Variants of a minibinder against Arabidopsis At5g48480

The starting design was a helical minibinder of 93 residues, and it could not be placed with any certainty on its target, the uncharacterized Arabidopsis thaliana protein At5g48480. Every verdict on binding here, like every structure, came from computation and not from measurement.

Target sequence: AQEDVTAVATNGAGPVETHLVFTEFKQMLLVEAQKVGDAVTFYKSAFGAIESGHSLYPKRKLDQELPHVLSSELNLAGSSFVVCDVSSLPGFSTAKSEGSGVTFLLGTKDAEAAVAKAVDAGAVKVEVTEAEVELGFKGKVTDPFGVTWIFAEKKTVITDENKEV

Starting binder sequence: SEEMRRIVEEYFEKLEEIRKRTLRLLKRVIKKYPELKDEIEEAYLEFRYESYVEKNPALFQLKQGKNDEELYEKVKELIRQWEEFYEKYAKLL

Predicted complex (target, then binder):
């Protein structure tokens, strides 16, 4: 077996040290203190996100306070992102307090319906420009936490493997 | 309709009463079984978070004047979930 040199390979940090491997890539959305729960409910209602995990502060007394949520991980359209309470990260700011060059894109066959559903959940519709329409962006909203979401109605580029239908 | 909206609001009041009753129950269970304190408190905090996350969309839609029928079913399910949580621990007494 190729692992017969186990003593050298198991003690050797060289293969690990010579190869950098990232195990995941996720966005972290920072929201105002005590707003993680509200963000989770918005993303579930507006986009059908599914919560895959969360962290609560354990120091709450049983009968005195609502749970303080540190973070929540959400799955949306095959990708994951984390919503995090900014007060748990000294030195960080929310998207609402600072602009960023990062915007989320959701592919859909019905951008108008996506905008309507997001607005029903609490987002604000933003009009798309002619330039944005030419890029395939058919809808845009700003959510209650300062994050912008763009909906695209674009037929994905079909590879030869996908054309067999 | 206004009648359906009033019913939904009444159910939110029921949710608050069930929460208070559940807290009193859990204190009694913890007093009887102190070794279960950490487990029960953790379970309650998790349930409280899940209940809160499900409740907020219903509250927001009520404030927007949206269709009360969907809100009615959501709040009814929340009440059922609280009753189940309550009964799970009530059996220990």
């Amino acid at each position: 077996a190729q692992e017969d040199v186990t003593a050298v390979a198991t003690n050797g940090a060289g293969p690990v040290e010579t190869h950098l491997v990232f195990t995941e890539f996720k966005q972290m959305l920072l929201v105002e203190a005590q707003k993680v729960g509200d963000a989770v409910t918005f993303y579930k209602s507006a986009f059908g996100a599914i919560e895959s995990g969360h962290s609560l502060y354990p120091k709450r007394k049983l009968d005195q306070e609502l749970p303080h949520v540190l973070s929540s991980e959400l799955n949306l359209a095959g990708s994951s992102f984390v919503v995090c309470d900014v007060s748990s990260l000294p030195g960080f700011s929310t998207a609402k307090s600072e602009g960023s060059g990062v915007t989320f894109l959701l592919g859909t066959k019905d951008a108008e319906a996506a905008v309507a559903k997001a607005v029903d959940a609490g987002a604000v519709k933003v009009e798309v420009t002619e330039a944005e329409v030419e890029l395939g962006f058919k809808g845009k909203v700003t959510d209650p936490f300062g994050v912008t979401w763009i909906f695209a109605e674009k037929k994905t580029v079909i590879t030869d493997e996908n054309k067999e239908v | 309709s206004e009648e359906m909206r009033r019913i939904v609001e009444e159910y939110f009041e029921k949710l608050e009463e069930i929460r208070k009753r559940t807290l009193r129950l859990l204190k009694r269970v913890i007093k009887k079984y102190p070794e279960l304190k950490d487990e029960i408190e953790e379970a309650y905090l998790e349930f409280r978070y899940e209940s809160y996350v499900e409740k907020n969309p219903a509250l927001f839609q009520l404030k927007q004047g949206k269709n009360d029928e969907e809100l009615y079913e959501k709040v009814k399910e929340l009440i059922r979930q609280w009753e189940e949580f309550y009964e799970k621990y009530a059996k220990l007494l």

Each variant was built on, and compared with, the best design so far, called the reference. Mutations always refer to the binder.

1. E46M and N56Q changed two polar residues of helix 2, neither with known partners. For this variant, predicted binding to the target deteriorated, and the start remained the reference. The binder's position was still uncertain, leaving no contacts to explain the loss.

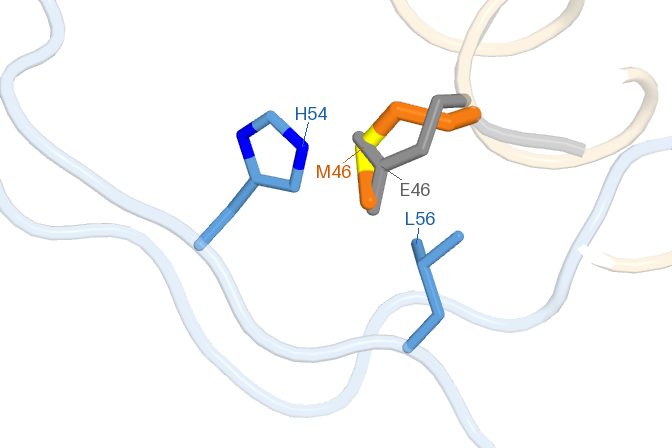
E46M with target His54 and Leu56, showing the old side chain in gray, the new one in orange and target residues in blue. These views use one predicted model apiece and draw its polar contacts as dashes; the discussion ignores those that don't recur across predictions.

2. E46N replaced the same glutamate with a shorter, uncharged amide. For binding, the mutation was predicted to be neutral, and it was not kept. No reliable binding mode emerged.

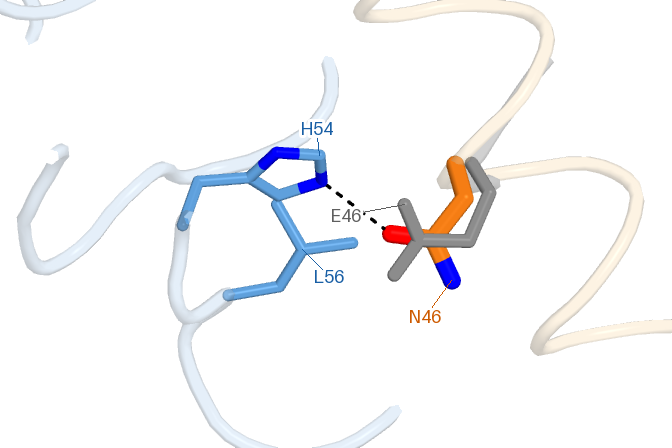
E46N with target His54 and Leu56.

3. L23K in helix 1 and F60I in helix 2 altered two hydrophobic residues whose contacts could not be assigned. In computed binding, the pair was neither a gain nor a loss, and the reference stood. Lys23 lay against target Asp63, while Ile60 found no lasting partner.

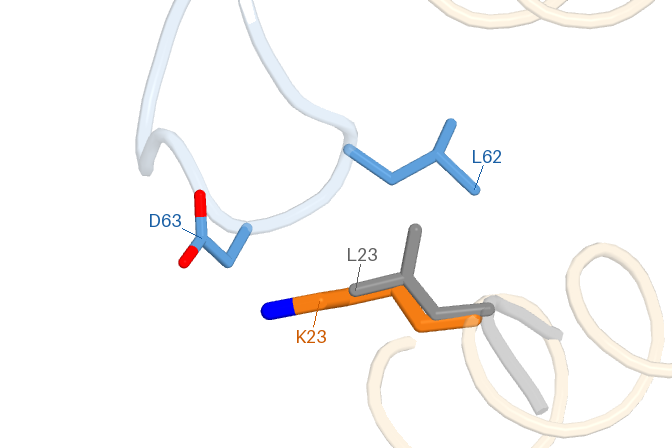
L23K with target Leu62 and Asp63.

4. K27E reversed a charge on helix 1 and V53I enlarged a side chain on helix 2, again at positions without defined contacts. Interaction with the target was expected to be disfavoured, and both were dropped. The modelled complex was too uncertain to say why.

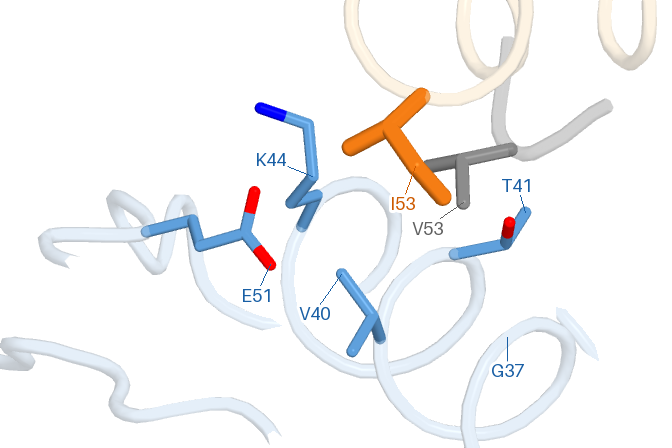
V53I with target Gly37, Val40, Thr41, Lys44 and Glu51.

5. Y52N and V53N put small amides at adjacent positions of helix 2, whose place on the target was unresolved. Predicted binding persisted essentially unchanged, and the start was retained. With neither design settled on the target, this said little about what the two positions could contribute.

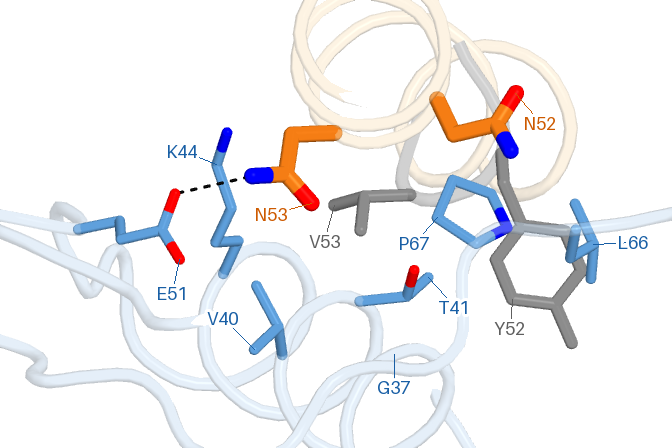
Y52N and V53N with target Gly37, Val40, Leu66 and Pro67 among the residues drawn.

6. P57I and F60I replaced a proline and a phenylalanine in helix 2, both without assignable partners. For predicted binding, the pair was strongly beneficial, and it became the reference. Ile57 packed against target Thr41 and Lys44, while Ile60 only grazed target Thr41, Ser45, Asp120 and Ala121. Proline lacks the amide hydrogen needed for helical hydrogen bonding, so isoleucine may have regularized the helix while covering the threonine methyl and the lysine's aliphatic stem. F60I had brought no gain in variant 3, which pointed toward position 57, although P57I was never tested alone.

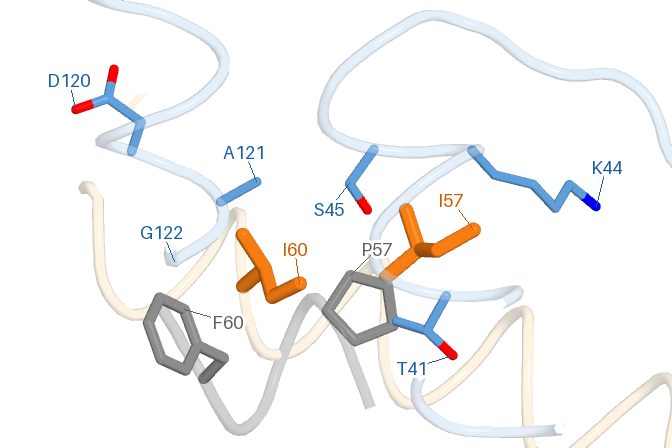
P57I and F60I with target Thr41, Lys44, Ser45, Asp120 and Ala121.

7. E41D shortened an acid resting on target Leu62, and Q64R added charge at a residue touching target Asp120. In modelled binding, the variant was level with the reference and was not adopted. Both contacts survived, and Arg64 formed a salt bridge with Asp120. An exposed ion pair often barely repays the cost of shedding water, which may have applied here.

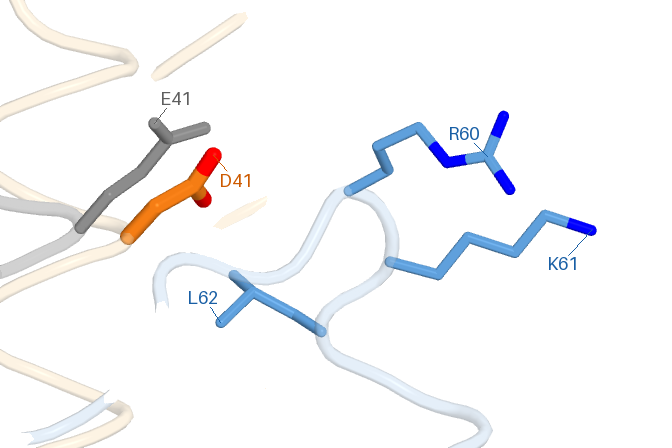
E41D with target Arg60, Lys61 and Leu62.

8. K66W put a large aromatic ring in place of a loop lysine that just brushed target Asp120. Interaction was expected to be unaffected, and the lysine stayed. Trp66 made no persistent contact, suggesting that this position lay too far out on the rim to use the extra surface.

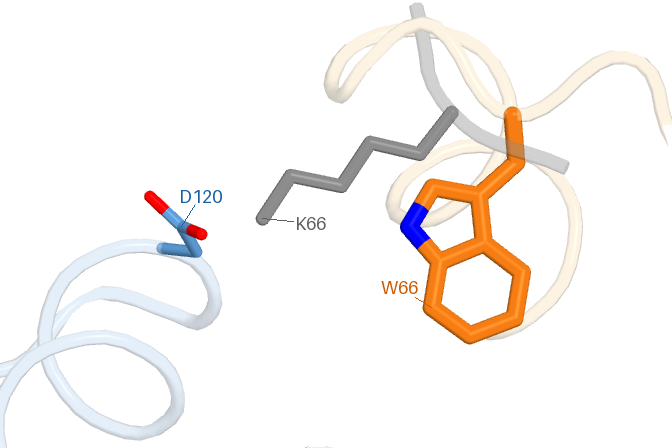
K66W with target Asp120.

9. E42K reversed a charge that had paired with target Arg60, and L45A trimmed a leucine lying against target Arg60 and Pro67. Predicted binding improved, and this variant became the reference. Lys42 and Ala45 both packed against Arg60, with the position 42 salt bridge gone. The contacts did not readily explain the gain. A smaller residue at 45 might have let the target loop settle more comfortably, but the two mutations were not separated.

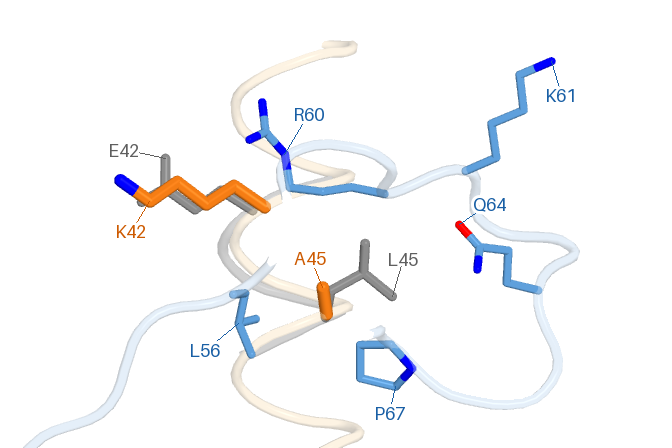
E42K and L45A with target Leu56, Arg60, Lys61, Gln64 and Pro67.

10. L23K changed a leucine touching target Leu62, and F47L a phenylalanine with no regular target partner. For computed binding, the pair was slightly beneficial, and both were carried forward. Lys23 still reached Leu62, and Leu47 stayed out of contact. Elsewhere, binder Arg48 gained a hydrogen bond to the backbone of target Gln64, and binder Tyr52 met target Asp38, so the small gain may have been indirect.

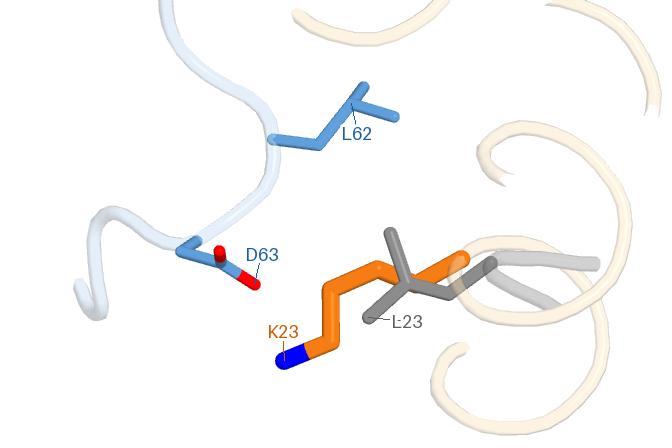
L23K with target Leu62 and Asp63.

11. K42Q neutralized the lysine beside target Arg60, and E46Y replaced a glutamate that hydrogen-bonded to target His54 and packed against it and target Leu56. In predicted binding, this was a step backward, and the reference held. Gln42 added a hydrogen bond to Arg60, whereas Tyr46 kept the packing but lost the bond to His54. A carboxylate may suit that histidine better than a bulky phenol, though K42Q could have shared the blame.

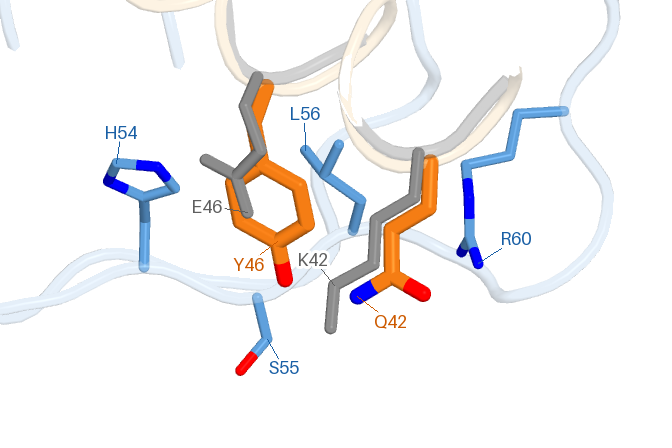
K42Q and E46Y with target His54, Ser55, Leu56 and Arg60.

12. V53Y enlarged a valine seated on target Gly37 and Val40, and I57Q put an amide where isoleucine met target Thr41 and Lys44. Interaction was predicted to be strongly disfavoured, and the variant was discarded. Tyr53 hydrogen-bonded to the backbone of Gly37, and Gln57 to the backbone of Thr41 and to target Ser45. These bonds apparently could not replace the fit of compact nonpolar side chains against the target helix, with either mutation possibly responsible.

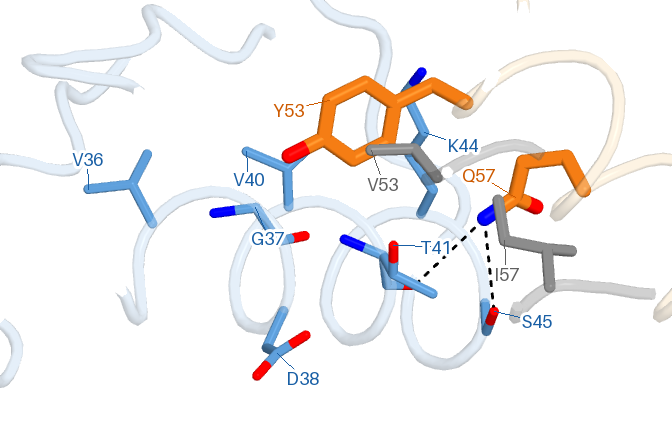
V53Y and I57Q with target Gly37, Val40, Thr41, Lys44 and Ser45.

13. K23L restored the original leucine where lysine lay against target Leu62. Modelled binding remained about the same, so Lys23 stayed. Leu23 touched target Leu62 and Asp63. Both side chains offer an aliphatic surface, which may explain the tolerance, and the result hinted that variant 10 owed little to L23K.

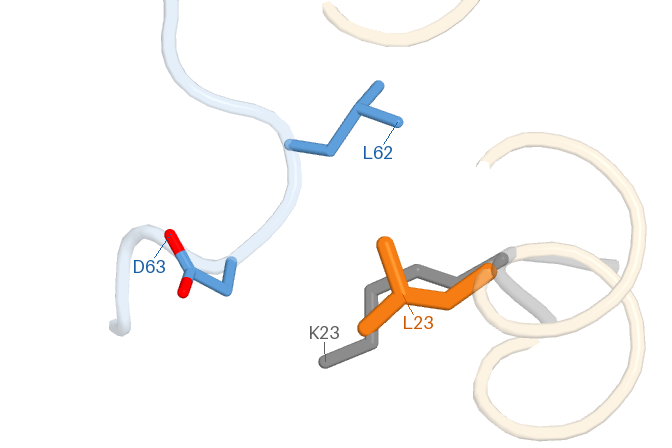
K23L with target Leu62 and Asp63.

14. V53I added one carbon to the valine on target Gly37 and Val40. For predicted binding, the mutation was neutral, and it was not taken up. Ile53 kept both contacts and reached target Lys44, which lost its salt bridge to binder Glu54, so the changes may have cancelled. The loss in variant 4 might therefore have reflected K27E or the different background.

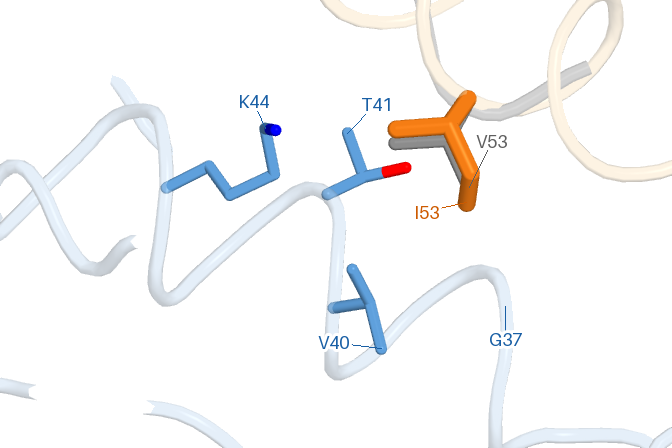
V53I with target Gly37, Val40, Thr41 and Lys44.

15. I30Y placed an aromatic ring on helix 1, where isoleucine scarcely reached target Leu62. In computed binding, it was an improvement, and it became the reference. Tyr30 packed against Leu62, plausibly because its longer side chain could span the gap and cover this hydrophobic loop residue. Binder Lys23 and Glu41 lost contact with Leu62, while binder Arg19 gained a salt bridge to target Glu65, which also came near the like charge of binder Glu16.

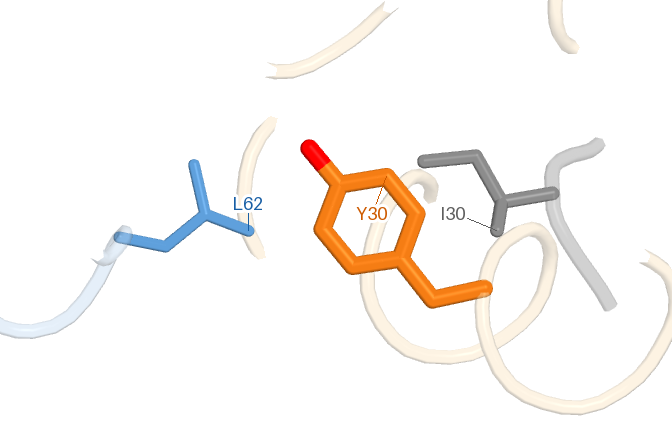
I30Y with target Leu62.

16. L26R put a charge in place of a leucine on target Leu62, and I57S shrank the isoleucine on target Thr41 and Lys44. Interaction was expected to be heavily disfavoured, and neither was kept. Arg26 had no stable partner, Ser57 only skimmed the target helix, and binder Tyr30 lost Leu62. Nonpolar packing was weakened at two separate sites, a likely cause that could not be divided between them.

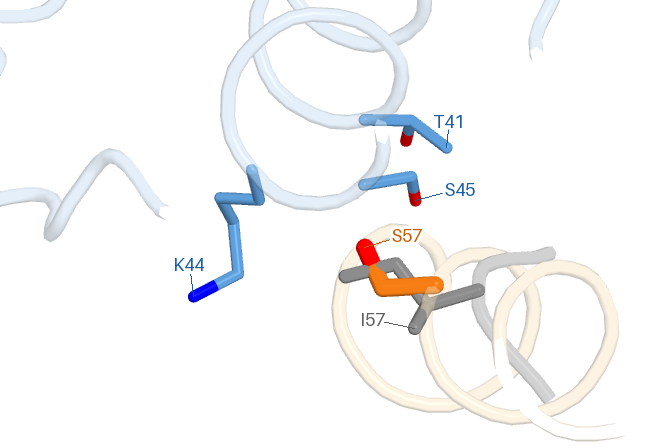
I57S with target Thr41, Lys44 and Ser45.

17. R19K changed the arginine paired with target Glu65. Alongside it, Y52E replaced a tyrosine that lay against target Gly37, Asp38, Leu66 and Pro67 and hydrogen-bonded to Asp38. Predicted binding deteriorated sharply, and the reference stood. Lys19 made no sustained contact, and Glu52 retained only Leu66. Losing the ring and bringing an acid toward Asp38 were probably costly, though the lost salt bridge may also have mattered.

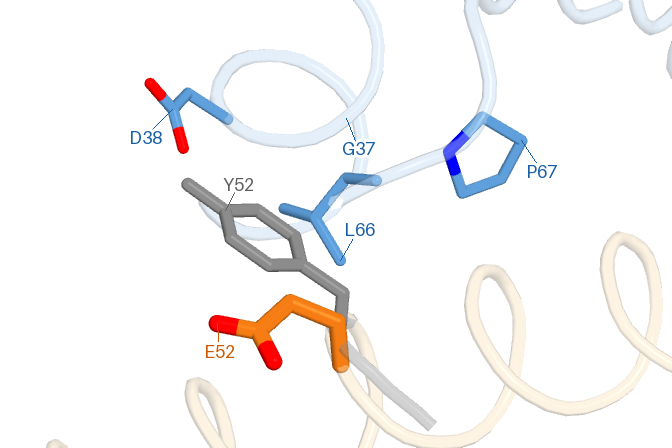
Y52E with target Gly37, Asp38, Leu66 and Pro67.

18. K42D and Y52D put aspartates in place of the lysine on target Arg60 and the same tyrosine bridging the target's helix and loop. For modelled binding, the pair was severely detrimental, and it was rejected. Asp42 touched target Pro58 instead of Arg60, and Asp52 kept only target Leu66. The parallel with variant 17 suggested that Tyr52 mattered once the binder was seated, although neither variant isolated it.

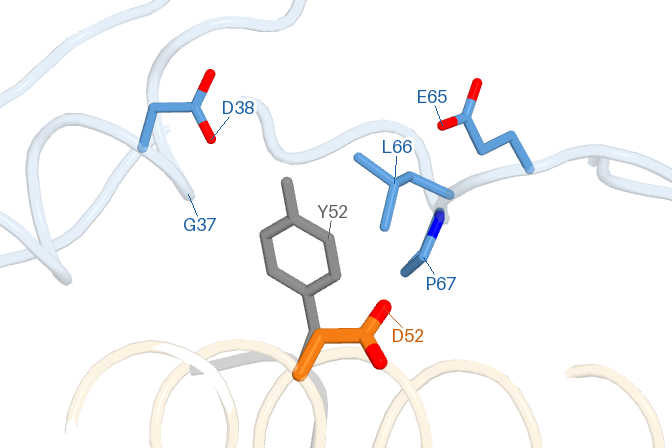
Y52D with target Gly37, Asp38, Glu65, Leu66 and Pro67.

The best design overall was variant 15, carrying L23K, I30Y, E42K, L45A, F47L, P57I and F60I. It was predicted to bind far better than the start, through a confidently modelled interface.

Final binder sequence: SEEMRRIVEEYFEKLEEIRKRTKRLLKRVYKKYPELKDEIEKAYAELRYESYVEKNIALIQLKQGKNDEELYEKVKELIRQWEEFYEKYAKLL

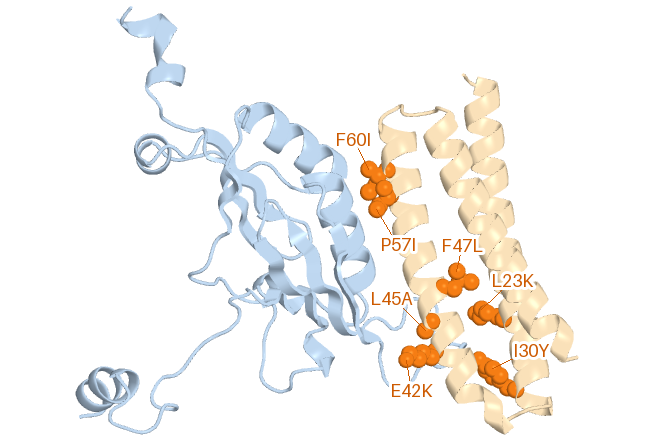
The final complex, with the target in pale blue, the binder in pale orange and side chains that differ from the start as orange spheres.

The predictions favoured a binder that laid helix 2 against the target helix running through Gly37 to Lys44. That surface appeared to want branched nonpolar side chains, isoleucine at binder position 57 and valine or isoleucine at 53, with Tyr52 reaching from target Asp38 across to Leu66 and Pro67. Binder Glu46 supplied a hydrogen bond to target His54. Binder Tyr49, bonded to target Glu51 and Ser72, and binder Glu54, paired with target Lys44, also belonged to the interface but were never varied.

On the target's loop, the predictions favoured covering Leu62 with binder Leu26 and Tyr30, and meeting Arg60 with the binder's Lys42 and Ala45 combination. Binder positions 23, 41, 64 and 66 tolerated the changes tried. The choices to avoid, all inferred from paired mutations, were proline or polar residues at 57, acids at 52, tyrosine at 46 or 53, and arginine at 26. Extra hydrogen bonds or salt bridges did not reliably improve predicted binding, and the largest losses all accompanied disturbed nonpolar or aromatic packing.